Mutating an antibody Fv against UPF0102 protein CFX1CAM_1078

The target is UPF0102 protein CFX1CAM_1078, from Chloroflexota: MTYQKRIGKIGEAIAAKHLASKGYQILDQNFTSRFGEIDLVALDKDCVAFVEVKTRTSVGFGHPEESITESKLEKLENTALLWLEAHPEAPDDWRIDVIAILLDHQDNLRELKHFVNTI

The starting Fv, with VH and VL each numbered sequentially: VH: EVQLVQSGAEVKKPGESLKISCKGSGYTFTFSSIGWVRQMPGKGLEWMGMIFLRPSKTYYSEKFKVQVTISADKSISTAYLQWSSLKASDTAMYYCARSDFRNTEPLQYWGQGTLVTVSS VL: DIVMTQTPLSLSVTPGQPASISCRSSQSLVSSNGITFLHWYLQKPGQSPQLLIYEASNRESGVPDRFSGSGSGTDFTLKISRVEAEDVGVYYCMQDLDGPITFGQGTKVEIK

In silico complex, binder last:
């Protein structure tokens, strides 16, 4: 398991805990389609949140960005629509969120930002 | 029973517009995307693109992206494939197809096909 | 786009004999979740394609057990243990892992 994949899995676990602590119900993890993968799928009341988790170990000046590119957003949207087809019981309301996670060198959480409805 | 019923064969001239249809029945229409597949005479199968229906959103193979328009009318459970200006090279059989998605999208249900002939 | 390559492109079989069709993809069709994104279809003369095998090895409902699929990664095989007259047609492999759905070129199977 590469370093990036390991910290990514740690970040996803932290993000899932964060969502659960806010009353979200985790519906799925690492859903894969021909368009891409969604890190977390969670229910926020009557809205399905499709969550991209971004994990890093440090922040320097001029970090490229925490936002989603137009291309990545299109892939997430298409993957989300396939998830909804696979889950007809899910509500029709949905959104895309980003959770940005900063870890220290010992893999401890330093900062978490939850960007709701980035679409 | 799940059925996809397509509109009848078409004979057209180059430059004319055309809209062919695929009507789904026996399932909740919006719970499954509809894909379109072209088969040129004597040739294999080519996936053209699809439409999601919850909500409506299209996705095209790069080859077909500017050549056709995929759309749907959810109120009558019907998907469409449309050309604004037909070419002789559009002569083909066109199928609609759908899948009961779980982990993959095996195309389980196919329409009977619509033969489109474009000649001067 | 993922390129799907079938061999042979044509196959002439004595009734009752086995047949084997190979499909090779330009990249692995196995996702990180272990799911295989490869399917097999038969198009009988004058008919729409019909699904035979999904996810490399699972027979679709109503498909005779003389049809079987195997393979992993980039190399897949469809086998017919005893070819019957009703098995004539063109066989296609298809992937739905990445990018647009793509099909192999087809393998025409006919009776000698």
């Amino acid at each position: 398991m590469t370093y990036q994949k390991r910290i990514g899995k740690i970040g996803e676990a932290i993000a899932a805990k964060h969502l659960a602590s806010k009353g979200y119900q985790i519906l799925d993890q690492n859903f894969t389609s021909r368009f891409g993968e969604i890190d977390l799928v969670a229910l926020d009341k009557d809205c399905v949140a499709f969550v991209e988790v971004k994990t890093r170990t440090s922040v320097g000046f001029g970090h490229p960005e925490e936002s989603i590119t137009e291309s990545k957003l299109e892939k997430l949207e298409n993957t989300a629509l396939l998830w909804l087809e696979a889950h007809p019981e899910a509500p029709d309301d949905w959104r895309i969120d980003v959770i940005a996670i900063l870890l220290d060198h010992q893999d401890n959480l330093r900062e978490l930002k939850h960007f709701v409805n980035t679409i | 029973e799940v059925q996809l019923v397509q509109s009848g064969a078409e004979v057209k001239k180059p430059g004319e517009s055309l809209k062919i249809s695929c009507k789904g029945s026996g399932y909740t229409f919006t719970f499954s995307s509809i894909g379109w597949v072209r088969q040129m005479p004597g040739k294999g199968l080519e996936w053209m693109g699809m439409i999601f229906l919850r909500p409506s959103k299209t996705y095209y193979s790069e080859k077909f992206k500017v050549q056709v328009t995929i759309s749907a009318d959810k109120s009558i459970s019907t998907a469409y494939l449309q050309w604004s200006s037909l070419k002789a090279s559009d002569t083909a059989m066109y199928y609609c197809a759908r899948s009961d998605f779980r982990n993959t999208e095996p195309l389980q249900y196919w329409g009977q096909g619509t033969l489109v002939t474009v000649s001067s | 786009d993922i390129v799907m390559t079938q061999t042979p492109l044509s196959l002439s079989v004595t009734p009752g004999q086995p047949a084997s069709i190979s499909c090779r993809s330009s990249q692995s069709l196995v996702s990180s979740n272990g799911i295989t994104f490869l399917h097999w279809y038969l198009q009988k003369p004058g008919q729409s394609p019909q699904l035979l095998i999904y996810e490399a090895s699972n027979r679709e409902s109503g498909v005779p057990d003389r049809f079987s699929g195997s393979g992993s990664g980039t190399d897949f095989t469809l086998k017919i243990s005893r070819v019957e007259a009703e098995d004539v047609g063109v066989y296609y492999c298809m992937q739905d892992l990445d990018g647009p759905i793509t099909f192999g070129q087809g393998t025409k199977v006919e009776i000698k």

Every structure and outcome here comes from computation rather than measurement.

Trial 1. Is predicted binding worse or better with P to N at VH position 55? The proline, in CDR-H2, only grazes target L81 and W94. Result: Better, and this variant becomes the parent, the design that subsequent mutations build on. VH N55 packs against target L81, while neighbouring VH R54 trades its hydrogen bonds to the backbone of target L84 and A90 for packing on L84. Removing the rigid proline may let the loop settle against the target helix.

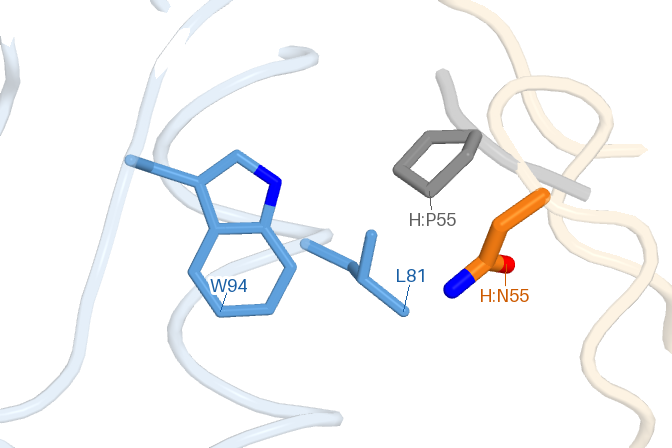
VH P to N at position 55 beside target L81 and W94, with the old side chain gray, the new one orange and target residues blue. Dashes in these pictures mark polar contacts in a single prediction; a bond that most other predictions lack is treated as absent in the text.

Trial 2. Does K to L at VH position 57, with G to E at VL position 99, improve predicted binding? The lysine forms salt bridges with target E74 and E77 and lies against N78 and L81. The glycine makes a backbone-to-backbone hydrogen bond with target R34. Result: No, it is predicted to bind far worse. No reliable pose emerges. Leucine cannot pair with the glutamates, and a side chain at VL 99 may strain its loop, so either mutation could be responsible.

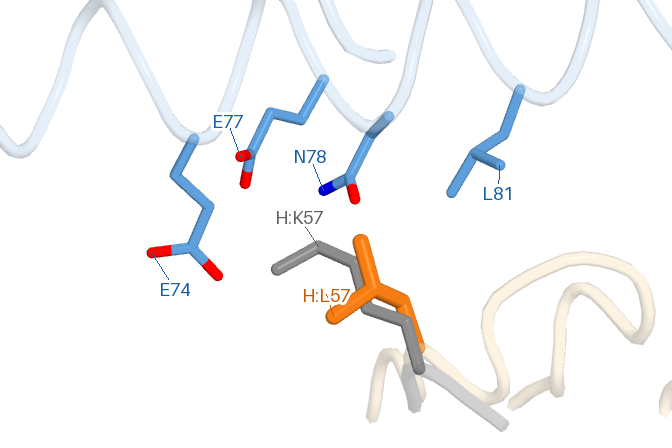
VH K to L at position 57, overlaid on the parent's pose, with target E74, E77, N78 and L81.

Trial 3. Does S to T at VH position 33 favour binding or disfavour it? This serine hydrogen-bonds to target E85 through both its backbone and its side chain. Result: The prediction strongly disfavours it. The Fv cannot be placed with confidence. Threonine keeps a hydroxyl, so the likely problem is a lack of room for its extra methyl group.

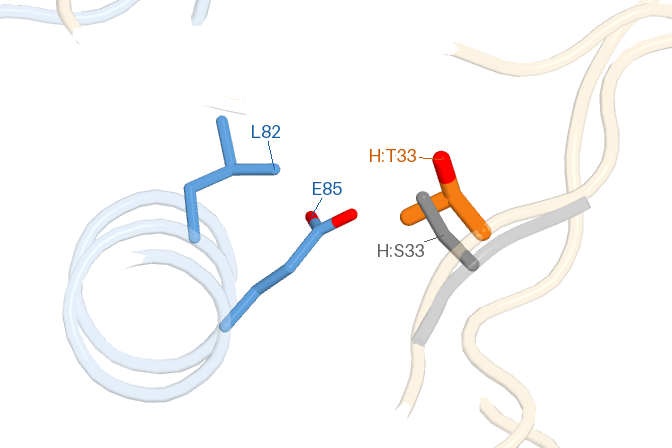
VH S to T at position 33, near target L82 and E85.

Trial 4. Is binding enhanced by R to N at VH position 54 plus K to Y at VH position 57? The arginine pairs with target D92 and rests on L81 and L84, while the lysine pairs with target E74 and E77. Result: No, predicted binding is greatly diminished. The model finds no convincing arrangement. Losing both positive charges opposite an acidic surface is a plausible cause, though their effects cannot be separated.

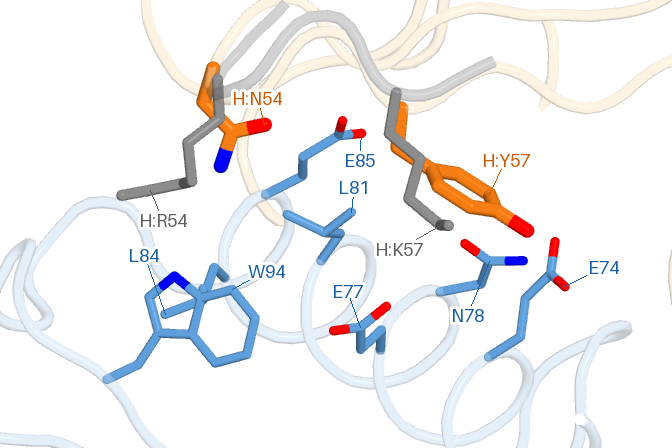
VH R to N at position 54 and K to Y at position 57, overlaid on the parent's pose, with target residues including E74, E77, L81 and L84.

Trial 5. True or false: R to Y at VH position 54, with D to T at VL position 98, would boost affinity? The arginine bridges to target D92, whereas the aspartate only brushes target R34. Result: False; predicted affinity falls sharply. The binding mode becomes uncertain. The missing salt bridge is the natural suspect, but the VL mutation may contribute.

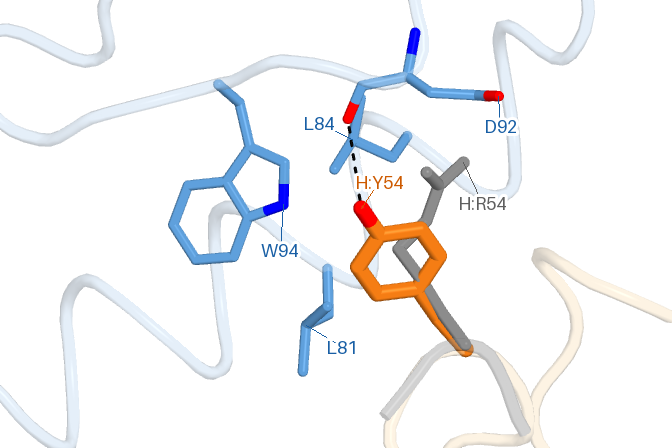
VH R to Y at position 54, among target L81, L84, D92 and W94.

Trial 6. Is binding worse or better with E to Y at VH position 105? This CDR-H3 glutamate forms a salt bridge with target R34 and leans on L82. Result: Far worse, by the prediction. There is no dependable pose to inspect. A bulky, neutral ring is probably a poor substitute for a negative charge facing an arginine.

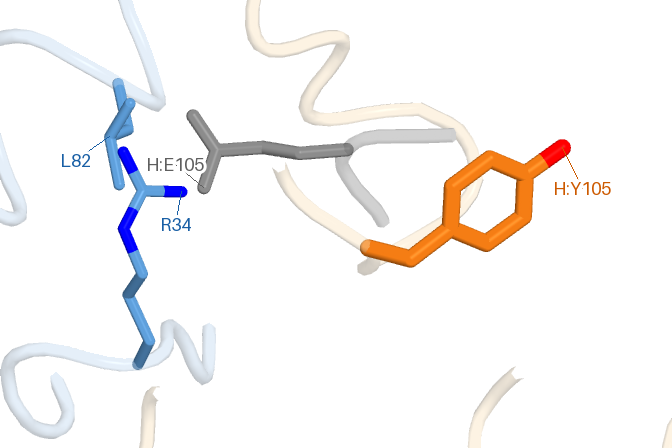
VH E to Y at position 105, with target R34 and L82.

Trial 7. Does F to L at VH position 52 make the Fv bind better? The phenylalanine nestles among target F35, N78, L81 and L82. Result: No, it is expected to bind much worse. The complex is no longer well defined. Leucine is also hydrophobic, which suggests that this patch needs the size or flat shape of the ring.

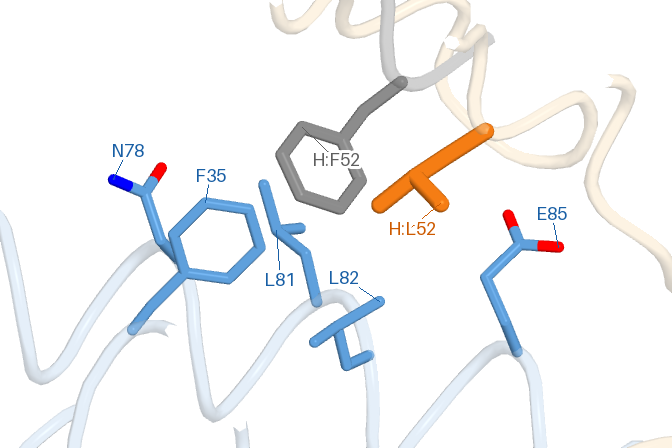
VH F to L at position 52, among target F35, N78, L81, L82 and E85.

Trial 8. Does E to V at VH position 105 favour binding or disfavour it? This is again the glutamate that meets target R34 and L82. Result: It heavily disfavours modelled binding. No trustworthy pose appears. Small valine fares like large tyrosine, pointing to the lost charge more than to size.

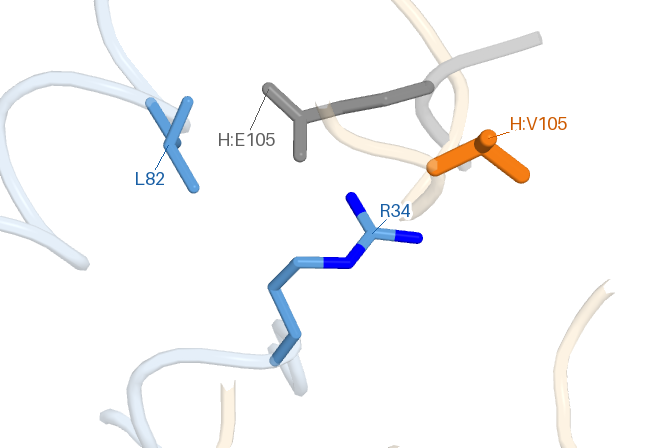
VH E to V at position 105, with target R34 and L82.

Trial 9. Is binding enhanced by F to Q at VH position 31? In the parent, this CDR-H1 phenylalanine makes only glancing contact with target E85. Result: Yes, predicted binding is enhanced, and this becomes the parent. The glutamine hydrogen-bonds to the backbone of target L84 and E85 and packs against P88. Backbone carbonyls near the end of a helix often lack partners, which probably makes an amide useful here.

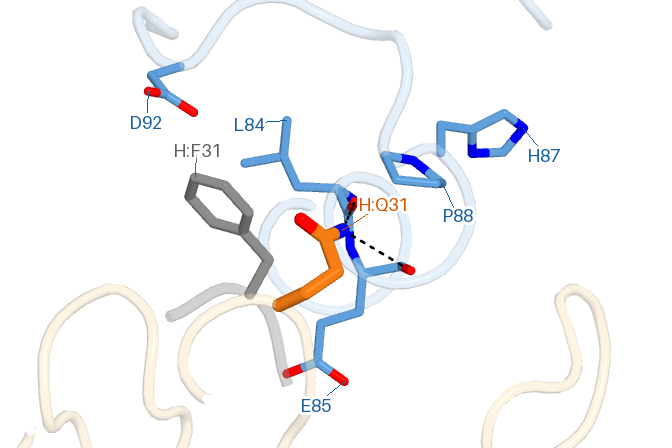
VH F to Q at position 31, near target L84, E85, H87, P88 and D92.

Trial 10. True or false: S to R at VH position 32, with Y to K at VH position 59, would boost affinity? The serine skims target E85, and the tyrosine rests against target F35. Result: False; computed affinity drops steeply. The new residues keep those contacts and VH K57 gains a salt bridge to target E77, but VH Q31 loses its hold on target L84, E85 and P88. The arginine may displace its neighbour, and lysine may suit target F35 less well than a ring does.

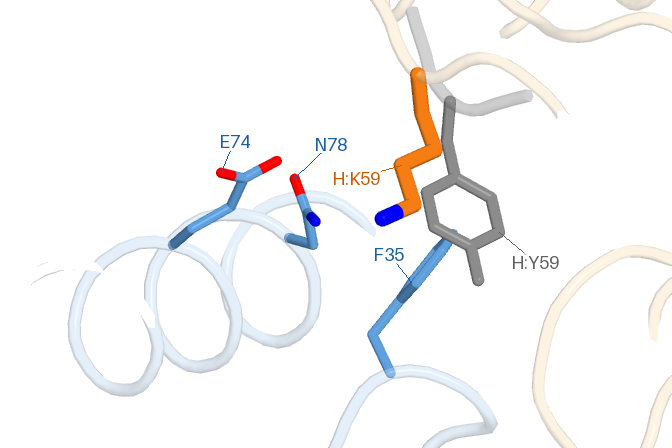
VH Y to K at position 59, with target F35, E74 and N78.

Trial 11. Is binding worse or better with D to S at VL position 98? The aspartate has only marginal contact with target R34. Result: Neither; predicted binding is about unchanged, and the parent stays. Serine is just as peripheral, so this negative charge seems to add little despite the nearby arginine.

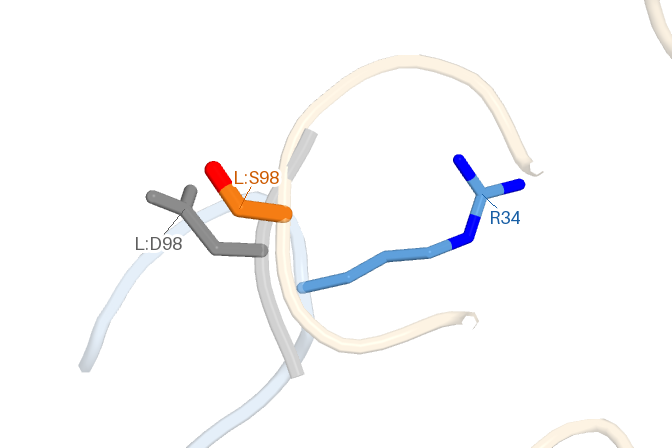
VL D to S at position 98, beside target R34.

Trial 12. Does Q to S at VH position 31, with E to N at VH position 105, improve binding? The glutamine bonds to the backbone of target L84 and E85, and the glutamate pairs with target R34. Result: No, modelled binding is far worse. The Fv has no clear placement. Serine may be too short and asparagine lacks the charge; trials 6 and 8 suggest the latter could be enough.

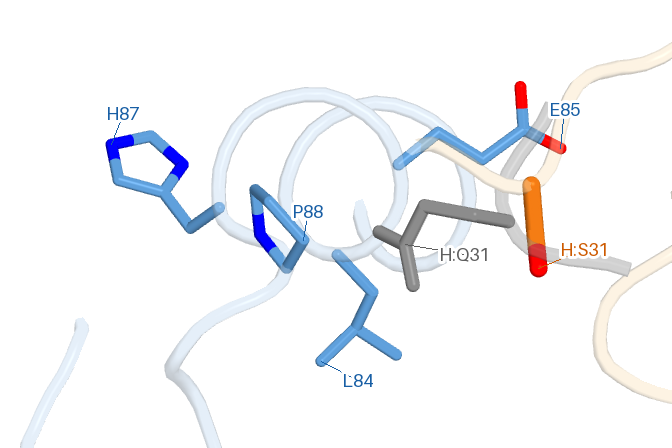
VH Q to S at position 31, near target L84, E85, H87 and P88.

Trial 13. Does S to G at VH position 33 favour binding or disfavour it? The serine holds target E85 by backbone and hydroxyl. Result: It strongly disfavours predicted binding. Glycine keeps only the backbone bond. New contacts from VL S31 and F37 to target T32, and from VL S32 to target E37, do not compensate. Together with trial 3, this suggests a need for a hydroxyl on a very small side chain.

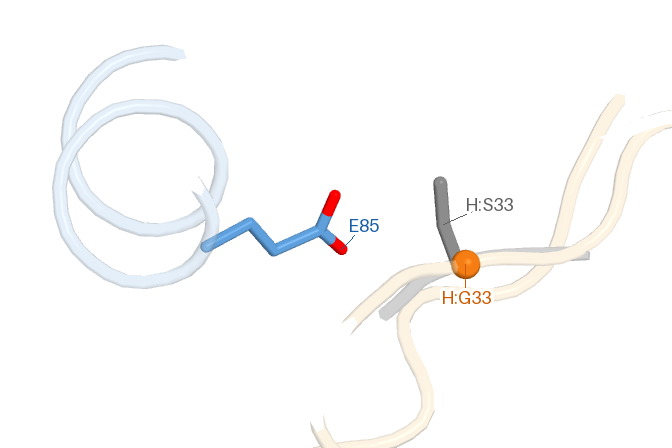
VH S to G at position 33, beside target E85.

Trial 14. Is binding enhanced by F to W at VL position 37 plus L to R at VL position 97? The phenylalanine has no consistent target contact, and the leucine just reaches target S33 and R34. Result: Yes, computed binding is enhanced, and both mutations enter the parent. The tryptophan packs against target T32 and S33, while the arginine stays at the fringe. The larger ring may help by reaching this strand, but the paired change cannot assign credit.

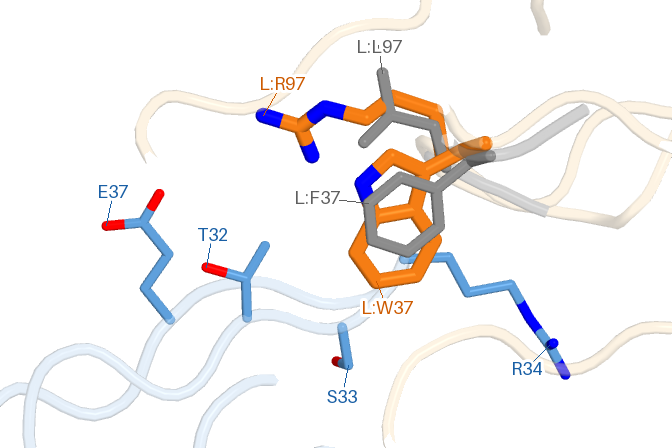
VL F to W at position 37 and L to R at position 97, with target T32, S33, R34 and E37.

Trial 15. True or false: F to I at VH position 52, with D to Y at VL position 98, would boost affinity? The phenylalanine sits among target F35, N78, L81 and L82, and the aspartate grazes target R34. Result: False; expected affinity is far lower. No credible pose is found. As with leucine, losing the VH ring probably hurts, although the bulky VL tyrosine could too.

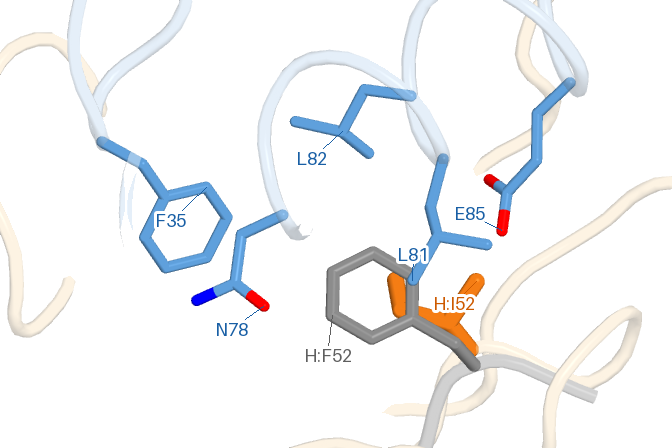
VH F to I at position 52, overlaid on the parent's pose, with target F35, N78, L81, L82 and E85.

Trial 16. Is binding worse or better with S to D at VH position 32? The serine lightly touches target E85. Result: Far worse in the model. The aspartate also makes little contact, but VH Q31 slips off target P88 as VH F101 meets it, VH R54 leaves target L81, and VH E105 loses its salt bridge to target R34. Repulsion from target E85 is possible. However, the arginine variant in trial 10 also suffers, so larger or charged residues may generally disturb this spot.

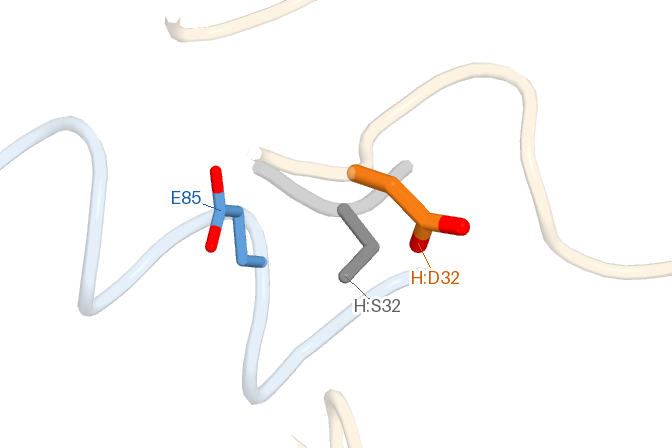
VH S to D at position 32, beside target E85.

Trial 17. Does W to F at VL position 37 make the Fv bind better? The tryptophan lies against target T32 and S33. Result: No, predicted binding stays about the same, and the parent keeps its tryptophan. Phenylalanine scarcely reaches target T32, so the extra packing appears dispensable. That points toward VL R97 for the gain in trial 14, though its contacts do not explain why.

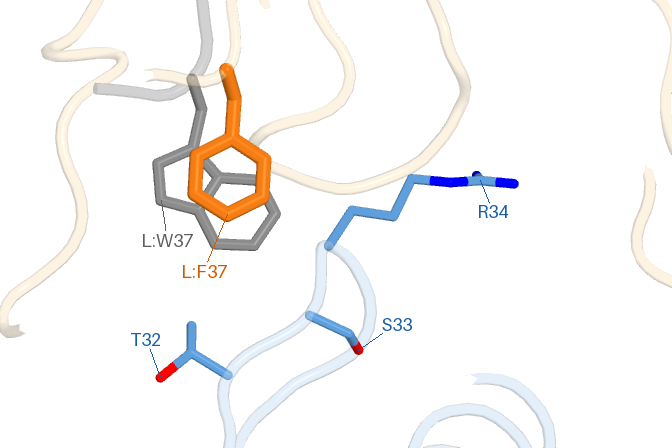
VL W to F at position 37, with target T32, S33 and R34.

The best design is the one from trial 14. It carries F to Q at position 31 and P to N at position 55 in VH, and F to W at position 37 and L to R at position 97 in VL. It is predicted to bind far better than the start, with moderate confidence in the modelled interface.

Its sequence is: VH: EVQLVQSGAEVKKPGESLKISCKGSGYTFTQSSIGWVRQMPGKGLEWMGMIFLRNSKTYYSEKFKVQVTISADKSISTAYLQWSSLKASDTAMYYCARSDFRNTEPLQYWGQGTLVTVSS VL: DIVMTQTPLSLSVTPGQPASISCRSSQSLVSSNGITWLHWYLQKPGQSPQLLIYEASNRESGVPDRFSGSGSGTDFTLKISRVEAEDVGVYYCMQDRDGPITFGQGTKVEIK

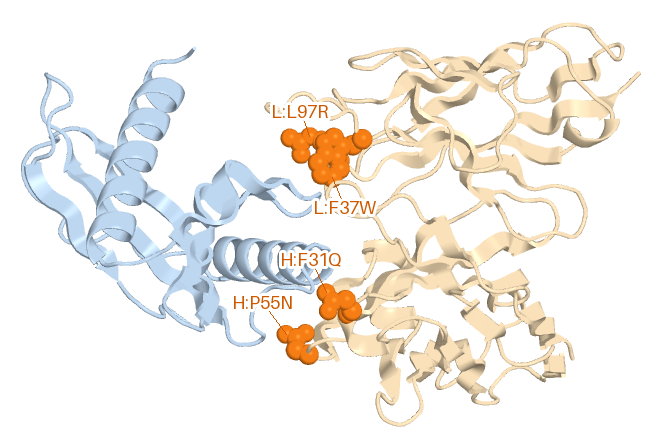
The whole final complex, with the target pale blue, the binder pale orange and side chains that differ from the start as orange spheres.

So what does this target want? Along the helix containing target E74 to E85, the predictions favour a hydrophobic centre with polar edges. An aromatic ring at VH 52 covers target F35, L81 and L82, flanked by VH Y59 and N55. Long, positive side chains at VH 54 and 57 meet target D92 and E74, though both are only mutated in pairs. Serine at VH 33 holds target E85, and glutamine at VH 31 bonds to the backbone at the helix's end.

At target R34, the predictions favour glutamate at VH 105, supported by the backbone of VL G99 and packing from VL I101. Arginine at VL 97 seems worth keeping, while VL 37 accepts either W or F, and VL 98 either D or S. They argue against removing the charge at VH 105, swapping the ring at VH 52 for an aliphatic chain, enlarging or trimming VH S33, and placing a charged residue at VH 32.